Scientist: The target is a CopY family transcriptional regulator from Eubacteriales: MGNNDNIKRLPDAELEIMKELWAAGEPLTRPQLEQRLARKSWTSTTLLALLARLESKGFVSRQKQGKGYLYAAAVTRQEYLPVESRSALGRMFGGSARNLVAALAETHALSDTDIDELAAYLEQLRRKG

The starting antibody Fv, numbered sequentially along each chain, is: VH: QVQLQQSGAELVKPGASVKLSCKASGYTFTIFSMYWVKQRPGQGLEWIGEISPGNGETNFNEKFKSKATLTVDKSSSTAYMQLSSLTSEDSAVYYCTRGLLMDYWGQGTLVTVSA VL: DIQMTQSPASLSVSVGETVTITCRASENIDNALAWYQQKQGKSPQLLVYAADYLEDGVPSRFSGSGSGTQYSLKINSLQSEDFGSYYCQHYDEGTLTFGGGTKLEIK

Here is the predicted structure of the unmutated complex.
């Protein structure tokens, strides 16, 4: 699954698991995932069901390793991010990238460094185009 | 789409061995564990074991540990099960299926052990 | 190992009736249970997982329920395409066990 066009948005519970796998940057056991997701108060059975759904969708690999099993992201955060960005932009900002940036600026979520980087990237896109 | 294509029916003699194949397509073979399931005529389903195609590690139902050997060929996206020392009790349909939820199944391979 | 006891072994019913198939685990399995349907001459198909989650594409007349050691699959308003065999299955990271099956026959 290397092509972004086939990646669909995940339900929130499944996305929470993917965020932890991406943050870890290495395969995790189910108990390690449970510990990272302790705030959710999910039972082991609930976590296993969600992992099984993610496996079925091709987002998670499940591999036996010694006495246990290791879970790893099979879809990278970079491959998934456009799916989430498009959904947020469409649903909350009417497809307006300007409105998204304006909302971030109003909440002081954009540093001067962020602004400089965005400006440089936008100029790069214009030259390609 | 996702497809698990199993090898054809086998007619074999007691004491022989047989090697069954399960060719996967429509997904990344190494992401999903592959499971094998036995069904004797008129009987229920029995889990035999699983193999993790990424590293070849296996896990077996204890009942089948000395009967079955599981391997994979990653280059052809094919899983194999070898059954040894065949008896009439091994006459069954054998399925491959992927993932913990077993969401896709092969069509089954009939093995008949007959003198 | 966990034993799964499924009942009844067979059942004769008419189209339109409501059917309940039960599965008992030898110990608490904490809803780690799936149900499969197998039509004559075909491979099994997943219906329910985690005791009560319906797999995508499965008709809503199917439902799973239960907790602890007692679980059920219910089929409301049985249709002609629902005849076949049904299996419960306990699953875990390292162990899978099927129930003995229930054959659902037309009356």
């Amino acid at each position: 699954m290397g092509n972004n066009d086939n990646i669909k948005r995940l339900p929130d519970a499944e996305l929470e698991i993917m965020k932890e796998l991406w943050a870890a940057g290495e395969p995790l056991t189910r108990p390690q995932l449970e510990q990272r997701l302790a705030r959710k108060s999910w039972t082991s059975t609930t976590l296993l069901a969600l992992l099984a759904r993610l496996e079925s969708k091709g987002f998670v690999s499940r591999q036996k390793q010694g006495k246990g099993y290791l879970y790893a992201a099979a879809v990278t955060r970079q491959e998934y991010l456009p799916v989430e960005s498009r959904s947020a932009l469409g649903r909350m900002f009417g497809g307006s990238a300007r409105n998204l940036v304006a909302a971030l600026a109003e909440t002081h979520a954009l540093s001067d460094t962020d602004i400089d980087e965005l400006a440089a990237y936008l100029e790069q896109l214009r030259r390609k185009g | 789409q996702v497809q698990l294509q199993q090898s054809g029916a086998e007619l074999v003699k007691p004491g022989a061995s047989v090697k069954l194949s399960c060719k996967a397509s429509g997904y990344t073979f190494t992401i999903f564990s592959m499971y094998w399931v036995k069904q004797r005529p008129g009987q229920g389903l029995e889990w035999i074991g699983e193999i993790s195609p990424g590293n070849g590690e296996t896990n077996f139902n204890e009942k089948f540990k000395s009967k079955a050997t599981l391997t994979v060929d990653k280059s052809s996206s094919t899983a194999y099960m070898q059954l040894s020392s065949l008896t009439s009790e091994d006459s069954a349909v054998y399925y491959c299926t992927r993932g913990l939820l077993m969401d896709y199944w092969g069509q089954g391979t009939l093995v008949t052990v007959s003198a | 190992d966990i034993q799964m006891t499924q009942s009844p072994a067979s059942l004769s019913v008419s189209v339109g009736e409501t059917v309940t198939i039960t599965c008992r685990a030898s110990e608490n399995i904490d809803n780690a249970l799936a149900w499969y349907q197998q039509k004559q001459g075909k491979s099994p198909q997943l219906l329910v997982y985690a005791a009560d989650y319906l797999e995508d594409g499965v008709p809503s007349r199917f439902s799973g329920s239960g907790s602890g050691t007692q679980y059920s699959l219910k089929i409301n308003s049985l249709q002609s395409e629902d005849f076949g065999s049904y299996y419960c299955q306990h699953y875990d990271e390292g162990t899978l066990t099927f129930g003995g099956g229930t054959k659902l026959e037309i009356k």

Colleague: All structures and binding effects here are predicted, not measured.

Scientist: What does heavy I31W do?

Colleague: Predicted affinity is much lower. In CDR-H1, I31 rests against target S61 and A74. With the larger tryptophan, the complex cannot be modelled reliably, so the cause is unclear. The starting design remains the reference.

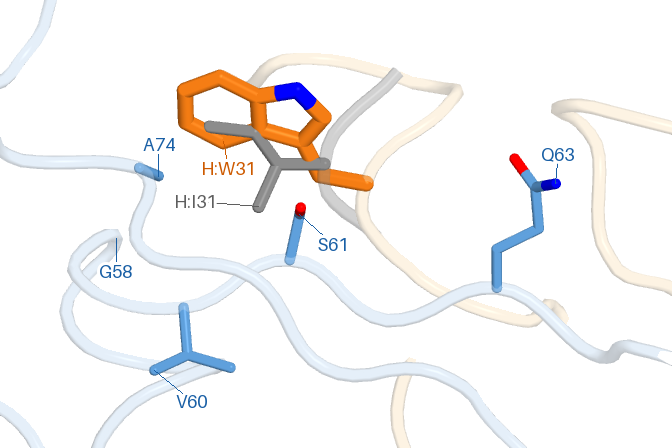
Heavy I31W near target S61 and A74, with the old side chain gray, the new one orange and target residues blue. Only one of the repeated predictions is pictured each time, with dashes for its possible hydrogen bonds; the text follows the consensus of the predictions, so the two can differ.

Scientist: And heavy Y35F?

Colleague: Computed binding goes up, making this the reference. The tyrosine hydroxyl hydrogen-bonds to target R62, which phenylalanine only grazes. However, heavy S33 gains a hydrogen bond to that arginine, and heavy R98 gains one to the backbone of target S56, which may more than compensate.

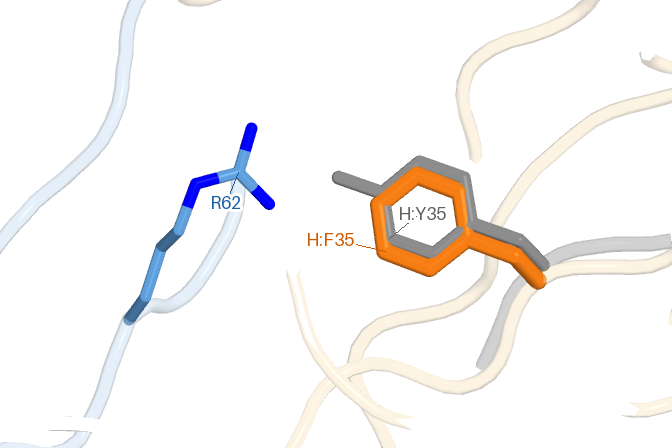
Heavy Y35F beside target R62.

Scientist: What about light I29S/E93F?

Colleague: The pair is predicted to diminish binding sharply, and no dependable structure emerges. Light I29 merely brushes target T45, but E93, in CDR-L3, makes a salt bridge with target R30 and a hydrogen bond to target Y71. Phenylalanine can make neither, a plausible cause, though I29S may contribute.

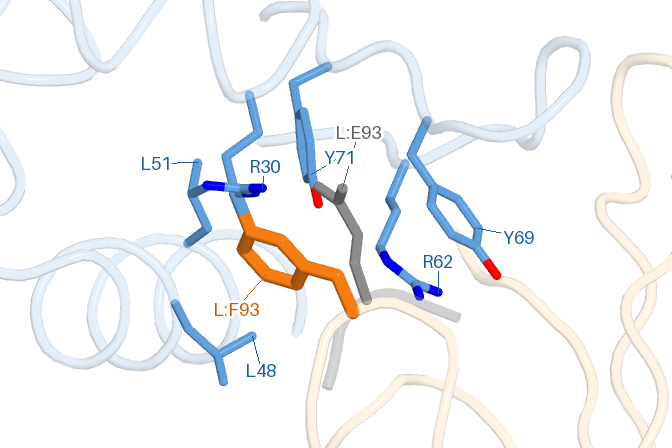
Light E93F among target R30, R62, Y69 and Y71.

Scientist: Suppose heavy I31W joins Y35F?

Colleague: Computed binding goes down steeply. W31 keeps target S61 and A74 and adds a backbone hydrogen bond with target R62. But heavy F32 loses target S56 and G58, and heavy S33 loses its bond to the R62 backbone. The bulky ring seems to unsettle its neighbours.

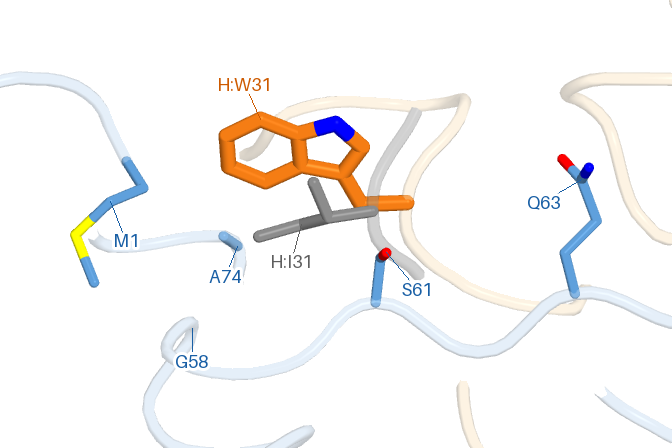
Heavy I31W near target G58, S61 and A74.

Scientist: How does light A32L/G94D fare?

Colleague: It is predicted to be beneficial and becomes the reference. In CDR-L1, A32 hardly reaches target T45, whereas leucine lies against both T45 and A49, a helical patch suited to a nonpolar side chain. Light D94, like the glycine, only skims target Y69. Light E93 gains target L48, while several heavy-chain contacts lapse. Leucine's reach is a likely explanation, but neither mutation appears alone.

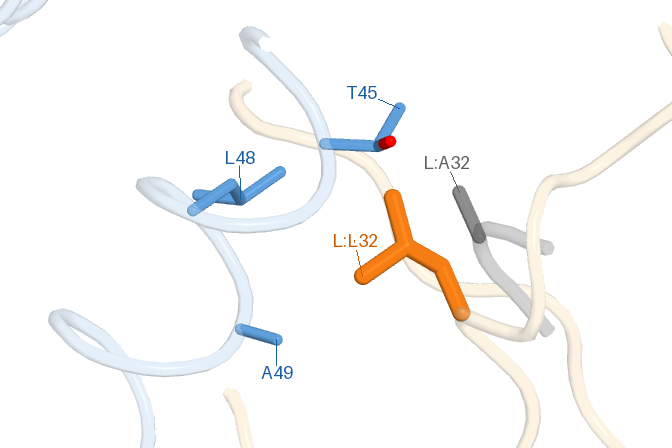
Light A32L beside target T45, L48 and A49.

Scientist: And heavy I31W/S33N?

Colleague: Predicted affinity is far lower. W31 again holds target S61, A74 and the R62 backbone. S33 hydrogen-bonds to target E55 and R62, but the longer asparagine keeps only glancing contacts. Light L32 also loses target A49. The site may need a small polar residue, though the two effects cannot be separated.

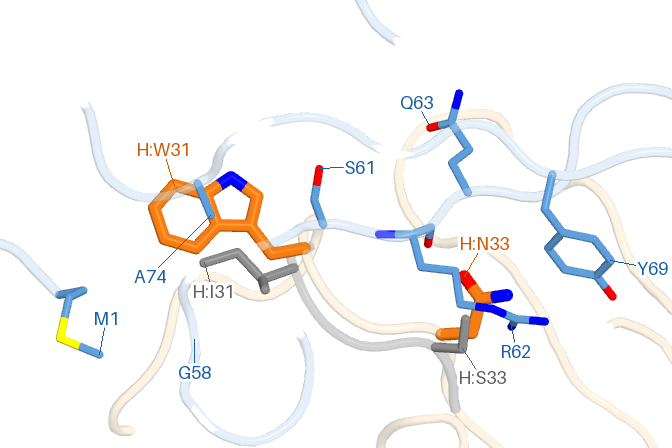
Heavy I31W/S33N near target S61, R62, Y69 and A74.

Scientist: What happens with heavy I31W/F35Y?

Colleague: This variant is predicted to be strongly deleterious. W31 makes the same contacts, and Y35 recovers its hydrogen bond to target R62. Yet heavy S33 loses its bonds to that arginine, and heavy F32 loses target S56. Gains elsewhere apparently fail to offset the disturbance to CDR-H1.

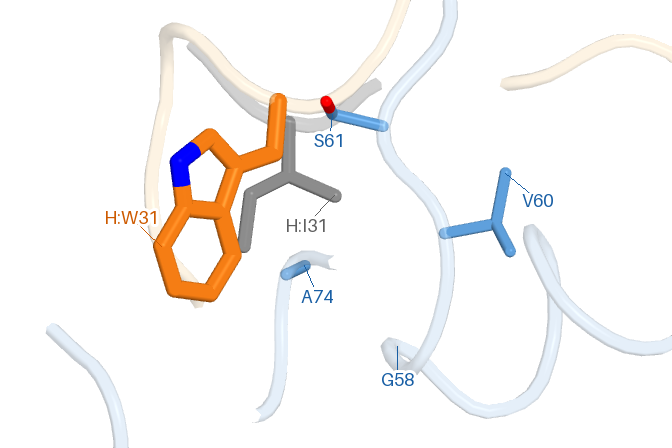
Heavy I31W near target V60, S61 and A74.

Scientist: What about heavy I31S with light D30L?

Colleague: Computed binding goes down a long way. Serine only brushes target S61 and A74, where isoleucine sits snugly, while light L30 meets target T45 as the aspartate does. Lost nonpolar bulk at heavy 31 is the likelier cause, though this pairing cannot establish it.

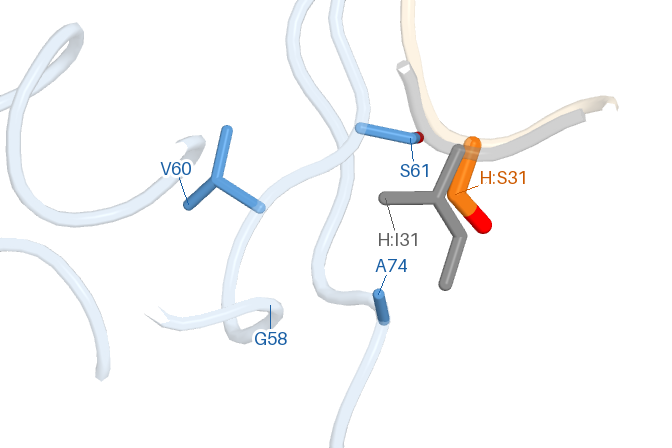
Heavy I31S near target S61 and A74.

Scientist: And heavy I31W/D103G?

Colleague: The pair is predicted to boost binding and becomes the reference. W31 keeps target S61 and A74 and adds the R62 backbone bond. In CDR-H3, G103 gives up the aspartate's hydrogen bond to target S56. Heavy F32 trades target S56 for G58, while heavy S33 and R98 gain hydrogen bonds to target E55. Removing the aspartate may let the loops settle around the tryptophan, but D103G never appears alone.

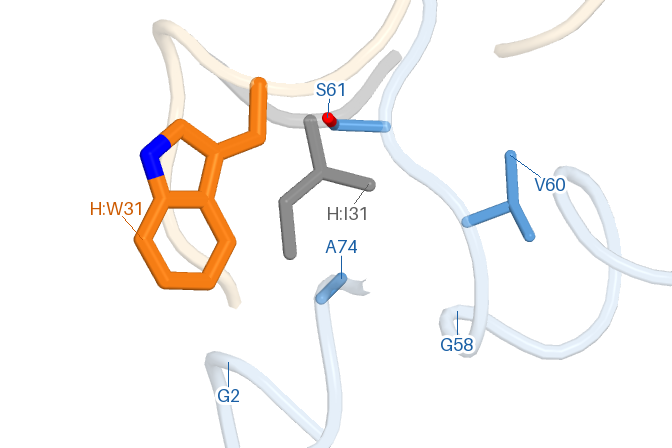
Heavy I31W near target G58, S61 and A74.

Scientist: What does heavy F35Y do now?

Colleague: It is predicted to be neutral, so F35 stays. The hydroxyl bonds to target R62 again, while heavy N59 loses its bond to target Y69, perhaps an even exchange. Phenylalanine's earlier advantage seems to depend on its surroundings.

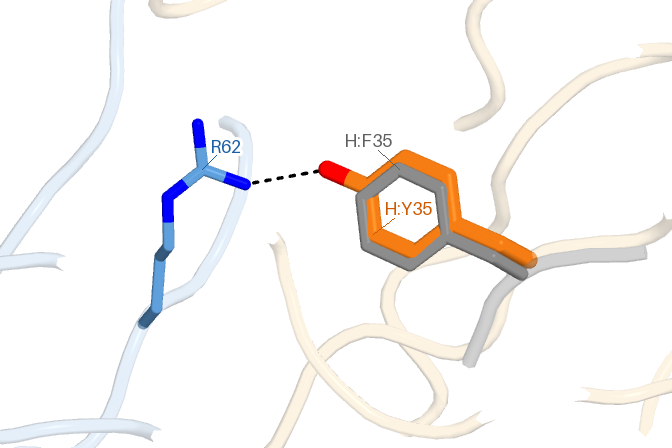
Heavy F35Y beside target R62.

Scientist: And heavy L100Y?

Colleague: Predicted affinity is much lower. Tyrosine keeps this CDR-H3 leucine's contacts with target A52 and R62 and its backbone bond to target E55. However, heavy S33 loses its hydrogen bonds to that glutamate, and heavy E57 loses target Q65. The larger ring may displace neighbouring loops.

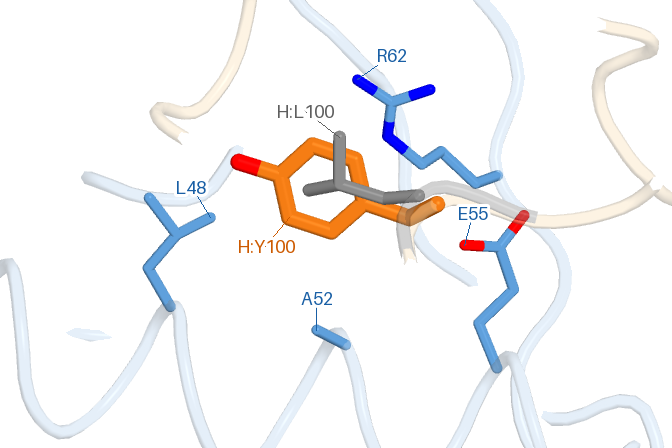
Heavy L100Y among target A52, E55 and R62.

Scientist: How about heavy S33H?

Colleague: It is predicted to be severely deleterious, with no trustworthy model of the complex. Serine links target E55 and R62 through hydrogen bonds, and a histidine ring probably cannot fit the same space.

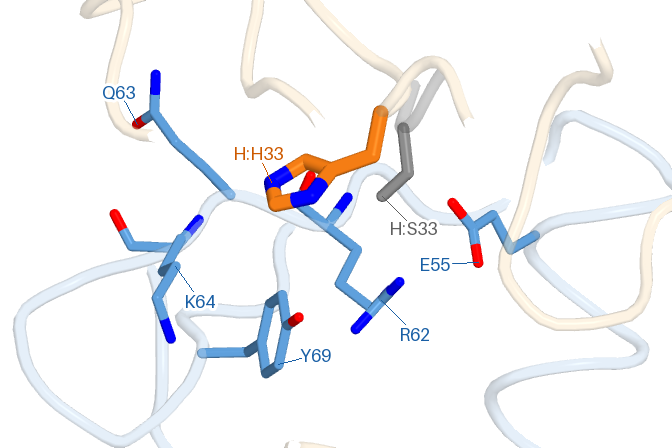
Heavy S33H near target E55 and R62.

Scientist: And heavy G99K with light E93F?

Colleague: Computed binding goes down drastically, and the placement is again uncertain. Heavy G99 lies just beside target E55, where lysine could offer opposite charge but might lack room. Light F93 cannot keep glutamate's bonds to target R30 and Y71. Either mutation could be responsible.

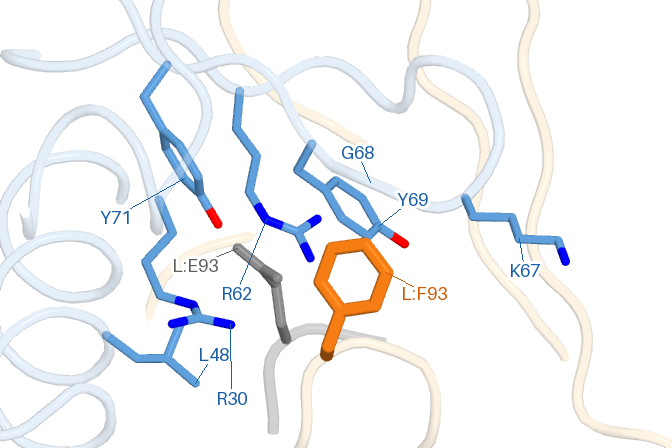
Light E93F near target R30, Y69 and Y71, with the variant laid onto the earlier design's pose.

Scientist: What about heavy Y27R/G99L?

Colleague: Predicted affinity is lower. Neither residue at heavy 27 makes lasting contact with the target. L99 reaches further than glycine, pressing against target E55 and S56, but heavy S33 loses its bonds to that glutamate. Nonpolar contact may be a poor substitute, although Y27R could also affect the loop's shape.

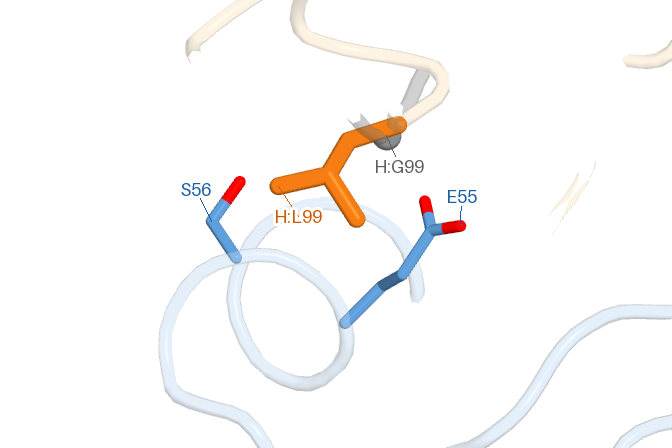
Heavy G99L beside target E55 and S56.

Scientist: And heavy Y27F with light D30W?

Colleague: Computed binding is essentially unchanged, and the reference stands. Heavy F27 stays clear of the target, like the tyrosine. Light W30 touches target T45 as the aspartate does, so its extra surface finds no new partner.

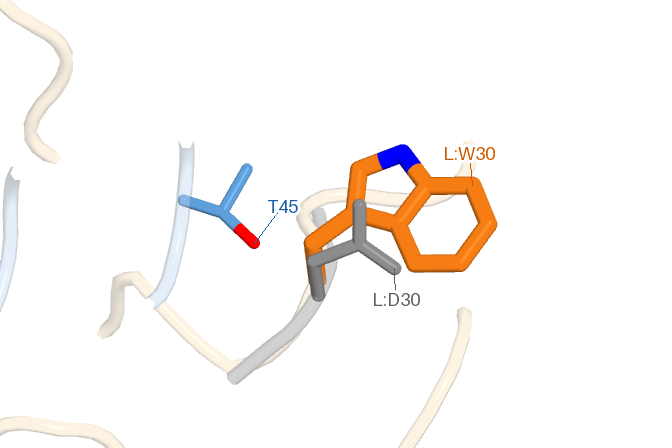
Light D30W beside target T45.

Scientist: Which design comes out best overall?

Colleague: The one carrying heavy I31W/Y35F/D103G and light A32L/G94D. Its predicted affinity is far higher than the starting design's, and its interface is modelled with confidence: VH: QVQLQQSGAELVKPGASVKLSCKASGYTFTWFSMFWVKQRPGQGLEWIGEISPGNGETNFNEKFKSKATLTVDKSSSTAYMQLSSLTSEDSAVYYCTRGLLMGYWGQGTLVTVSA VL: DIQMTQSPASLSVSVGETVTITCRASENIDNLLAWYQQKQGKSPQLLVYAADYLEDGVPSRFSGSGSGTQYSLKINSLQSEDFGSYYCQHYDEDTLTFGGGTKLEIK

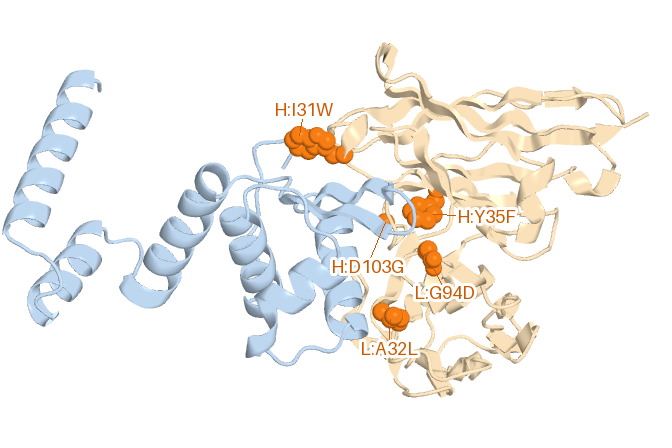
The final complex, with the target pale blue, the binder pale orange and side chains that differ from the start as orange spheres.

Scientist: So what does this target want from a binder?

Colleague: The predictions favor a small hydrogen-bonding serine at heavy 33, linking target E55 and R62, with leucine at heavy 100 and probably glycine at heavy 99. They favor a substantial nonpolar residue at heavy 31 against target S61 and A74, though tryptophan succeeds only alongside heavy G103. Phenylalanine at heavy 35 matches or beats tyrosine, and leucine at light 32 appears to suit target T45 and A49.

Acidic residues meet the target's arginines in the final model: light E93 pairs with R30, heavy E50 with R62, and light E55 and D56 with R53. The polar CDR-H2 residues S52, N55, E57 and N59 hold target Q63 to G66 and Y69.

The predictions argue against enlarging heavy 33, 99 or 100, shrinking heavy 31 to serine, or putting phenylalanine at light 93, though several of these appear only in pairs. Above all, they disfavor added bulk that costs heavy S33 its hydrogen bonds to target E55.